The target was the divalent cation tolerance protein from Veillonellaceae.

Target sequence: MKQYKVQVYLPPEALYDIRDAVVKAGGGVIGNYSGCMSWWEVQSCWRSEEGAVPYNGEVGELTEGTEFLLEFRCDEAHIRAAVNRIKEVHPYERPVINVFLLDDLSF

Starting nanobody (VHH), numbered sequentially along the chain: QVQLQESGGGLVQAGGSLRLSCAASGNDLYYYPKGWYRQAPGKEREFVAGIDYQQNTKYADSVKGRFTISRDNAKNTVYLQMNSLKPEDTAVYYCAVLRYSTWYDSSNILYWGQGTQVTVSS

The two are predicted to dock like this:
């Protein structure tokens, strides 16, 4: 079964909702361990262009700030549910969610 | 079970100072923004000051320059230093934990404290 790595950028206050959403959708399961995920602080920047509805920052300005990058593994059976649940609880209009196919090599 | 315990309220003369503390206990509170709200008799509860995990602050116009909010993330504690107090500051002060830093949207308040009375005499 295909395995994915998921990375999601979030404001720190959203961590608990997103972590809960991942667990309930079946993300972050590695063998007999569940709730497996990591996060760290990143510095982020973006510019909100005309038409944007930003959670942080102002239209027409460069925004800089601290975010979390949350990372977990998710199998093919749960990946769509996990990504959809993250979008539902994420406070951003356009959250950045990166999905990477992992090589299934037995070591 | 979440508990918010305010302390530091009391009676003070106009021009005086008080420092409120709110100790939060419970799971999954560390990254949430926290704030202070107040309610005077016969009035609705109003926003006073808020602070997020990254230490960004917001103040109601009526307290700007007189009140300072701070937080100690290691202790899950938020403080409100109140200087140059006026009789108009008389109210019950409530600590709050919010889902998001939307200070004026009460639907984002997750938990309220019990409140502490602040009375400013003229």
């Amino acid at each position: 079964m295909k395995q994915y790595k998921v990375q999601v950028y979030l404001p720190p206050e959203a961590l608990y909702d997103i972590r809960d959403a991942v667990v309930k959708a079946g993300g972050g399961v590695i063998g007999n361990y569940s709730g497996c995920m990591s996060w760290w602080e990143v510095q982020s920047c973006w510019r909100s262009e005309e038409g944007a509805v930003p959670y942080n920052g102002e239209v027409g300005e460069l925004t800089e700030g601290t975010e979390f990058l949350l990372e977990f593994r998710c199998d093919e059976a749960h990946i769509r549910a996990a990504v959809n649940r993250i979008k539902e609880v994420h406070p951003y209009e356009r959250p950045v969610i990166n999905v990477f196919l992992l090589d299934d090599l037995s070591f | 079970q979440v508990q918010l315990q305010e302390s530091g309220g009391g009676l003070v003369q106009a021009g005086g100072s008080l420092r409120l503390s709110c100790a939060a206990s419970g799971n999954d509170l560390y990254y949430y923004p926290k704030g202070w709200y107040r309610q005077a008799p016969g009035k609705e509860r109003e926003f006073v000051a808020g602070i997020d995990y990254q230490q960004n602050t917001k103040y109601a116009d009526s307290v700007k320059g007189r009140f300072t909010i701070s937080r100690d993330n290691a202790k899950n504690t938020v403080y409100l230093q109140m200087n140059s107090l006026k009789p108009e500051d008389t109210a019950v002060y409530y600590c709050a934990v919010l889902r998001y830093s939307t200070w004026y949207d009460s639907s984002n308040i997750l938990y309220w404290g019990q409140g502490t009375q602040v009375t400013v005499s003229s």

All structures and binding effects described here were computed, and would need to be confirmed by experiment.

The first design carried Y100L in CDR3, where the binder's Tyr100 lay against target Tyr55 and Pro91 and hydrogen-bonded to the backbone of Val89. Predicted binding went up, and this design became the baseline. Leucine gave up the hydrogen bond but kept both nonpolar contacts, while binder Arg99 settled against target Asp17. A smaller hydrophobic side chain may have let the loop sit more closely.

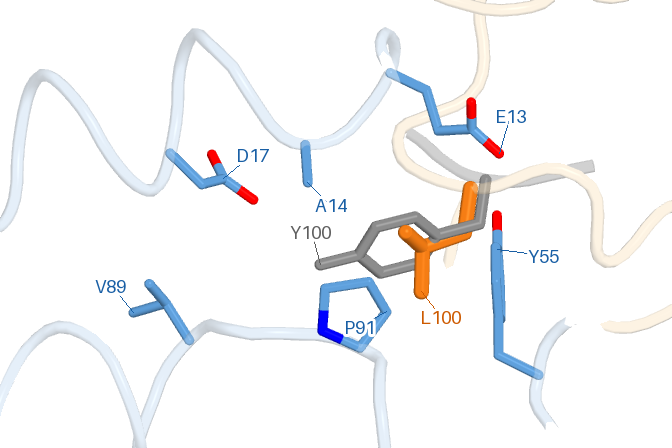
Y100L near target Asp17, Tyr55, Val89 and Pro91, with the old side chain in gray, the new one in orange and target residues in blue. Throughout, dashed lines are the polar contacts of just the one model drawn; the discussion ignores those that don't recur across predictions.

Y31L replaced a CDR1 tyrosine that nestled among target Pro12, Leu15, Tyr16 and Phe68, with a backbone hydrogen bond to Tyr16 and another hydrogen bond to Trp39. The predicted consequence was a loss of affinity. Leucine kept the four nonpolar contacts but neither bond. The salt bridge from binder Asp28 to target Arg19 and the backbone bond from binder Tyr30 to target Tyr16 also disappeared, suggesting that Tyr31 positioned the surrounding loop.

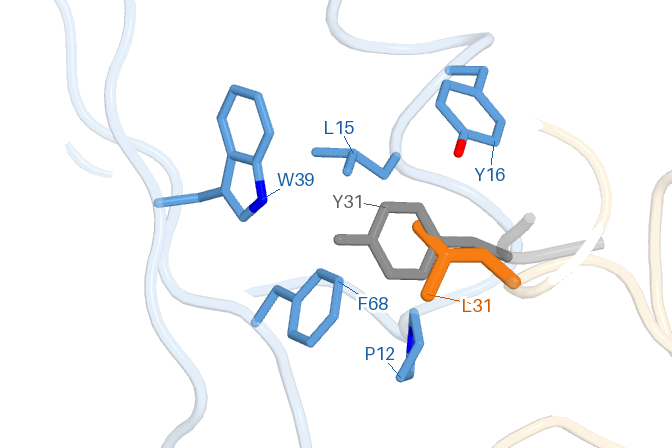
Y31L with target Pro12, Leu15, Tyr16, Trp39 and Phe68.

Y31V put a short, branched side chain in place of the same tyrosine. Once it was introduced, the modelled interaction weakened sharply. Valine reached only target Tyr16 and Phe68, and the same hydrogen bonds and salt bridge were lost, although binder Tyr53 gained contact with target Glu41. Valine was probably too small to fill the site.

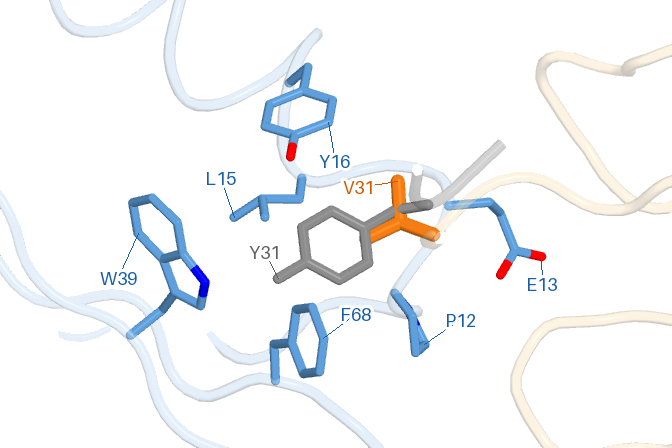
Y31V with target Pro12, Leu15, Tyr16, Trp39 and Phe68.

D28W altered the CDR1 aspartate that rested against target Tyr16 and paired with Arg19. Judged against the baseline, it conferred greatly diminished predicted binding. Tryptophan made only a backbone hydrogen bond to Tyr16, which apparently could not compensate for the missing charge pair.

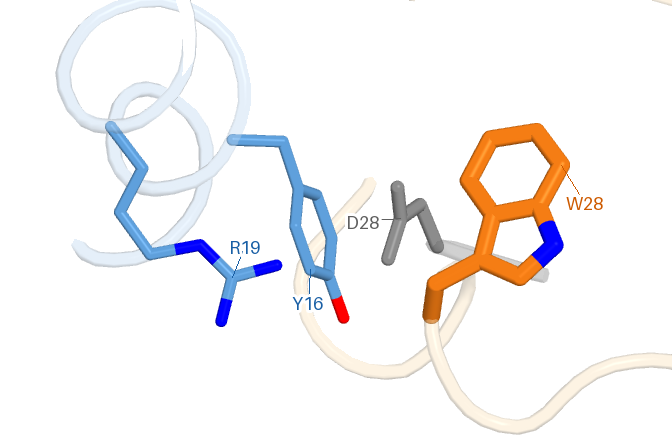
D28W beside target Tyr16 and Arg19.

Y32W enlarged a CDR1 aromatic residue whose partner was target Tyr16. Computed binding fell steeply. Tryptophan retained that contact, and also lay against target Glu13 and hydrogen-bonded to its backbone. These added contacts did not explain the loss, though the bulky ring may have been hard to accommodate.

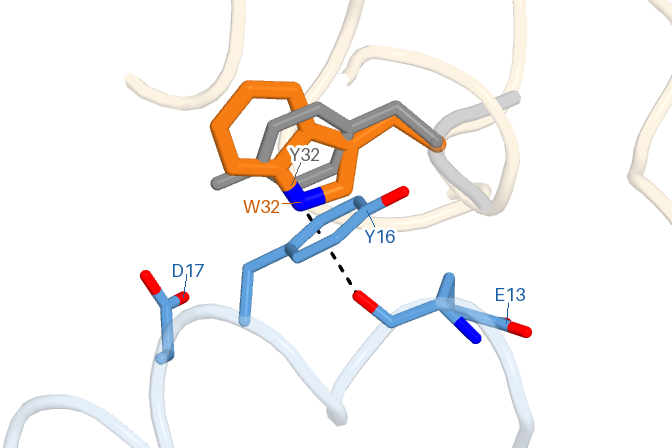
Y32W with target Glu13, Tyr16 and Asp17.

In CDR2, Y53N replaced a tyrosine that covered target Pro12 and Phe68 in the baseline. The predicted result was a large loss in complex formation. Asparagine only grazed Pro12, and binder Gln54 lost its hydrogen bond to the backbone of target Thr66. This hydrophobic patch seemed to need the broad face of a ring.

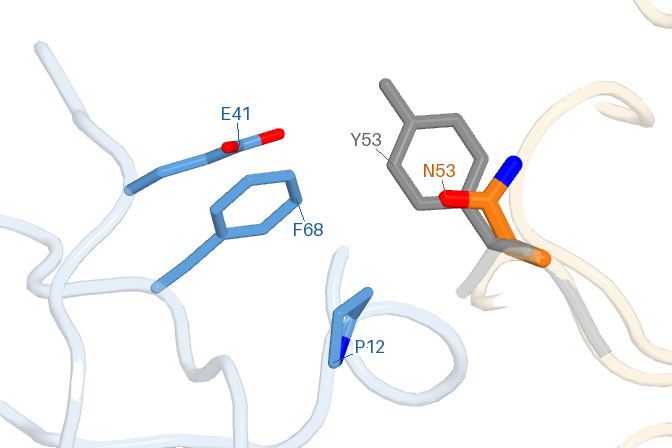
Y53N with target Pro12, Glu41 and Phe68.

Y31D placed an acid where the binder's tyrosine had met target Pro12, Leu15, Tyr16, Trp39 and Phe68. With this substitution, the predicted interaction became far weaker. No reliable binding arrangement emerged, so contacts could not be assigned. Burying a charge among nonpolar side chains would be costly, which was a plausible cause.

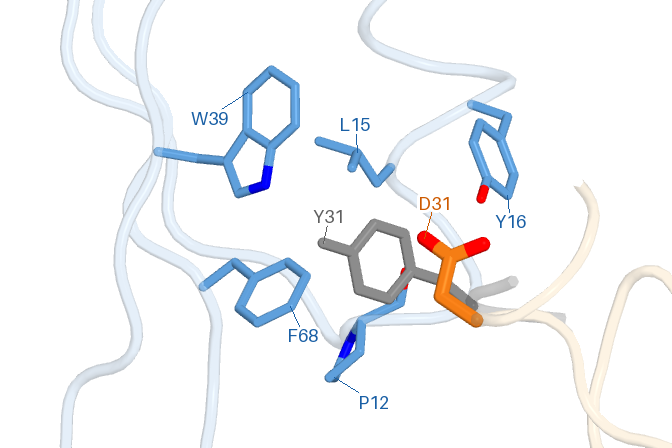
Y31D laid onto the baseline's pose, with target Pro12, Leu15, Tyr16, Trp39 and Phe68.

Y53R exchanged the ring over target Pro12 and Phe68 for a long, basic side chain. Relative to the baseline, it was predicted to bind much more weakly. Arginine formed a salt bridge with target Glu41 but abandoned both nonpolar contacts. In CDR1, the Asp28 salt bridge and the backbone bonds from Tyr30 and Tyr31 to target Tyr16 were lost too. As with asparagine, uncovering the patch appeared to unsettle other contacts.

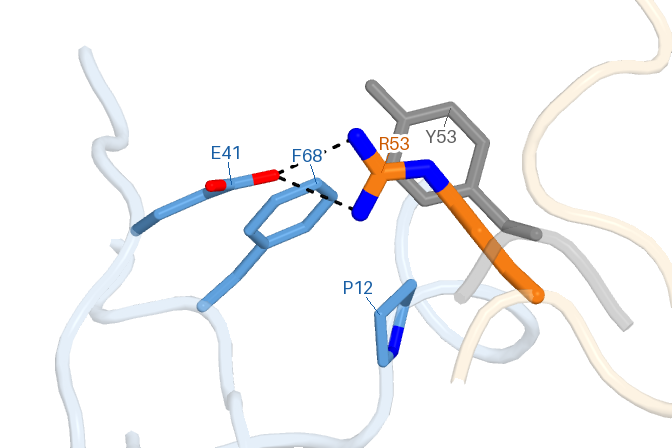
Y53R with target Pro12, Glu41 and Phe68.

Y30V changed a CDR1 residue whose link to the target was a backbone hydrogen bond with Tyr16. Expected binding went down. Valine made no persistent contact, and binder Tyr31 also lost its backbone bond to that residue. Branching close to the main chain may have disfavored the loop shape that both bonds required.

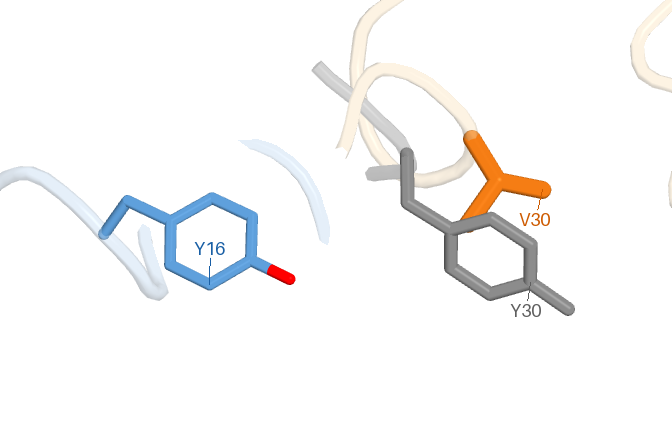
Y30V beside target Tyr16.

L29I substituted an isomer for a CDR1 leucine that only brushed target Tyr16. The model returned a gain in binding, and the substitution joined Y100L in the baseline. Isoleucine's contact was just as marginal, so the interface offered no explanation. An effect on the loop's own conformation was one possibility.

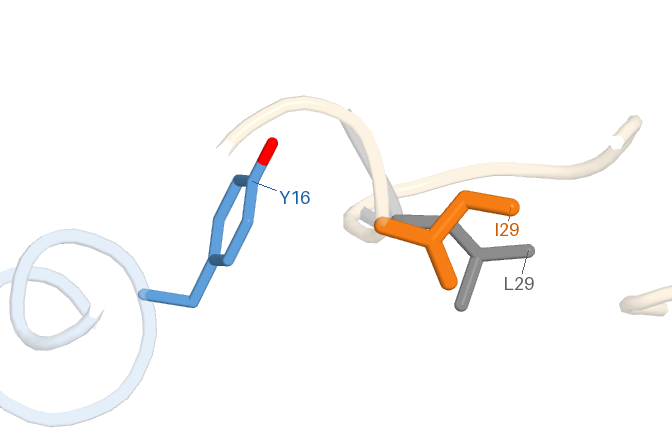
L29I beside target Tyr16.

Y31H tested a smaller, more polar ring in place of the tyrosine held among target Pro12, Leu15, Tyr16, Trp39 and Phe68. After this change, the computed interaction weakened greatly. Histidine kept the contacts with Leu15, Tyr16 and Phe68 and the backbone bond, and added a second hydrogen bond to Tyr16, but it missed Pro12 and Trp39. A ring alone seemed insufficient without tyrosine's reach and nonpolar surface.

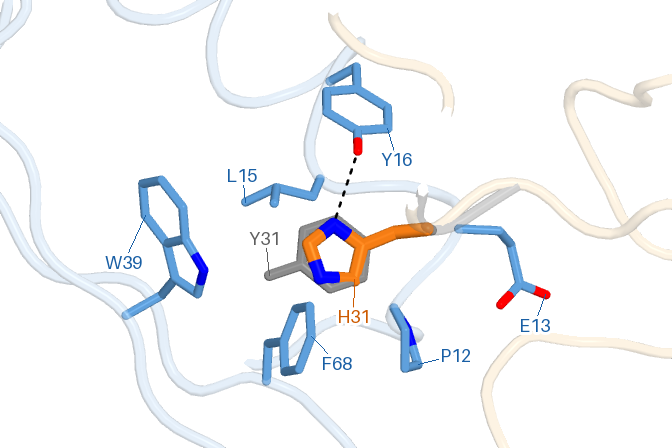
Y31H with target Pro12, Leu15, Tyr16, Trp39 and Phe68.

Y31I offered isoleucine in place of that tyrosine, with its four nonpolar partners and two hydrogen bonds. Compared with the baseline, predicted affinity was much diminished. Isoleucine touched all four partners, and both it and binder Tyr32 contacted target Glu13. As with leucine, however, both bonds vanished, along with the Asp28 salt bridge and the Tyr30 backbone bond. Hydrophobic contact by itself apparently could not hold CDR1 in place.

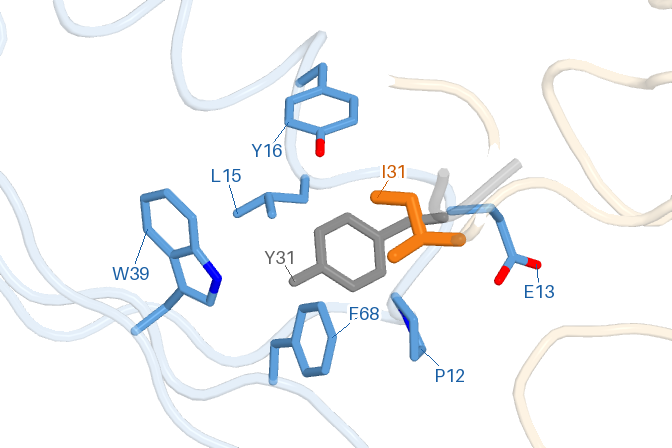
Y31I with target Pro12, Glu13, Leu15, Tyr16, Trp39 and Phe68.

Y32D introduced a negative charge where the binder's tyrosine leaned on target Tyr16. Modelled binding dropped markedly. Aspartate made only glancing contact with target Glu13 and Tyr16. Binder Tyr31 gained contact with Trp39 but lost its backbone bond to Tyr16, binder Ser101 lost its hydrogen bonds to Glu13 and Tyr55, and binder Asp28 came close to the like-charged target Asp20. Repulsion from the acidic helix bearing Glu13 and Asp17 was a likely contributor.

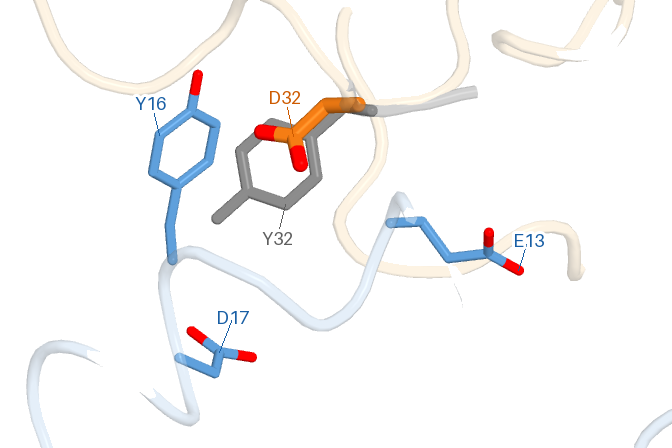
Y32D with target Glu13, Tyr16 and Asp17.

R99Y replaced the CDR3 arginine that lay against target Asp17 and formed a salt bridge with it. The computed effect on association was a large loss. Tyrosine still touched Asp17, and binder Tyr32 gained contact with target Glu13, but the salt bridge was gone. The positive charge therefore seemed to be what mattered.

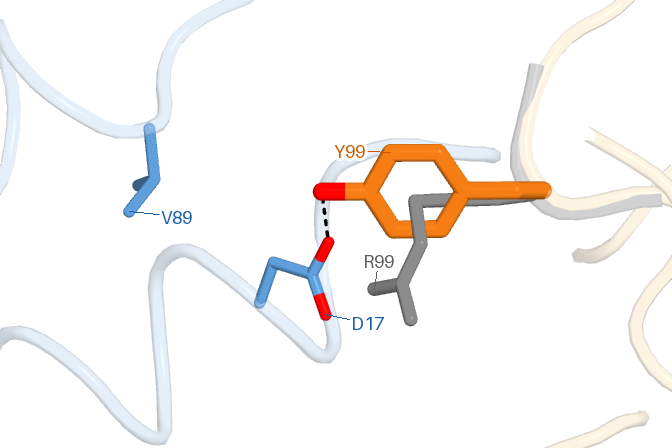
R99Y with target Asp17 and Val89.

Y32R put a basic side chain in place of the binder tyrosine adjoining target Tyr16. Once it was introduced, the predicted interaction strengthened, and the design became the baseline. Arginine preserved the Tyr16 contact, hydrogen-bonded to the backbone of Glu13 and formed a salt bridge with Asp17. Binder Ser101 also gained a backbone bond to Glu13, although Leu100 lost contact with target Tyr55 and binder Asp52 approached the like-charged Glu13. Since tryptophan had also bonded to the Glu13 backbone without benefit, charge complementarity was the likelier source of the gain.

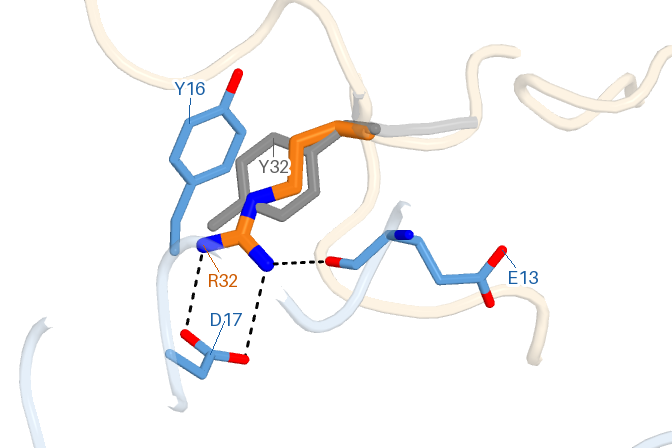
Y32R with target Glu13, Tyr16 and Asp17.

Y30H exchanged the tyrosine whose backbone bonded to target Tyr16 for histidine. Judged against the baseline, it left predicted binding essentially unchanged and was not retained. The backbone bond persisted, suggesting that this position tolerated another ring provided the main chain kept its shape.

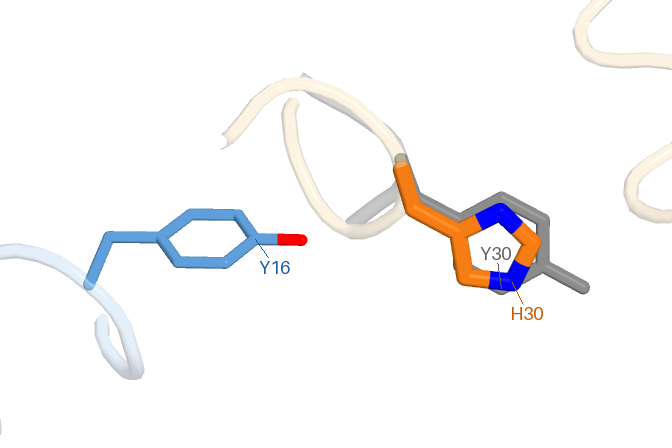
Y30H beside target Tyr16.

The best design overall combined L29I, Y32R and Y100L. It had a confidently modelled interface and was predicted to bind far better than the starting nanobody.

Final sequence: QVQLQESGGGLVQAGGSLRLSCAASGNDIYYRPKGWYRQAPGKEREFVAGIDYQQNTKYADSVKGRFTISRDNAKNTVYLQMNSLKPEDTAVYYCAVLRLSTWYDSSNILYWGQGTQVTVSS

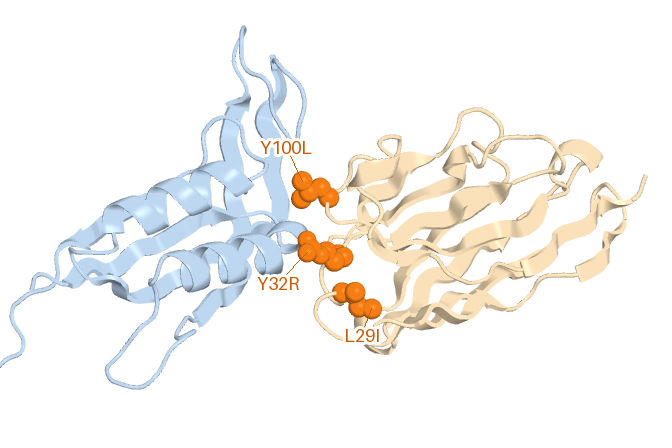
The final complex, with the target in pale blue, the binder in pale orange and the side chains that differ from the start as orange spheres.

Taken together, the predictions favored a binder that covered the nonpolar patch formed by target Pro12, Leu15, Tyr16 and Phe68 and matched the charges around it. Tyrosine at binder position 31 was central, outperforming all five replacements, and tyrosine at 53 was preferred over Pro12. Arginines at 32 and 99 suited target Asp17, while aspartate at 28 suited target Arg19. Position 30 accepted either tyrosine or histidine, both of which preserved the backbone bond to target Tyr16. Leucine was favored over tyrosine at 100, near target Pro91, and isoleucine over leucine at 29, for reasons the contacts did not reveal.

The predictions argued against aliphatic, smaller polar or acidic side chains at 31, asparagine or arginine at 53, aspartate or tryptophan at 32, valine at 30, and trading the charges at 28 or 99 for aromatic rings. New contacts alone were a poor guide, particularly when they came at the expense of the salt bridges or the backbone hydrogen bonds linking CDR1 to target Tyr16.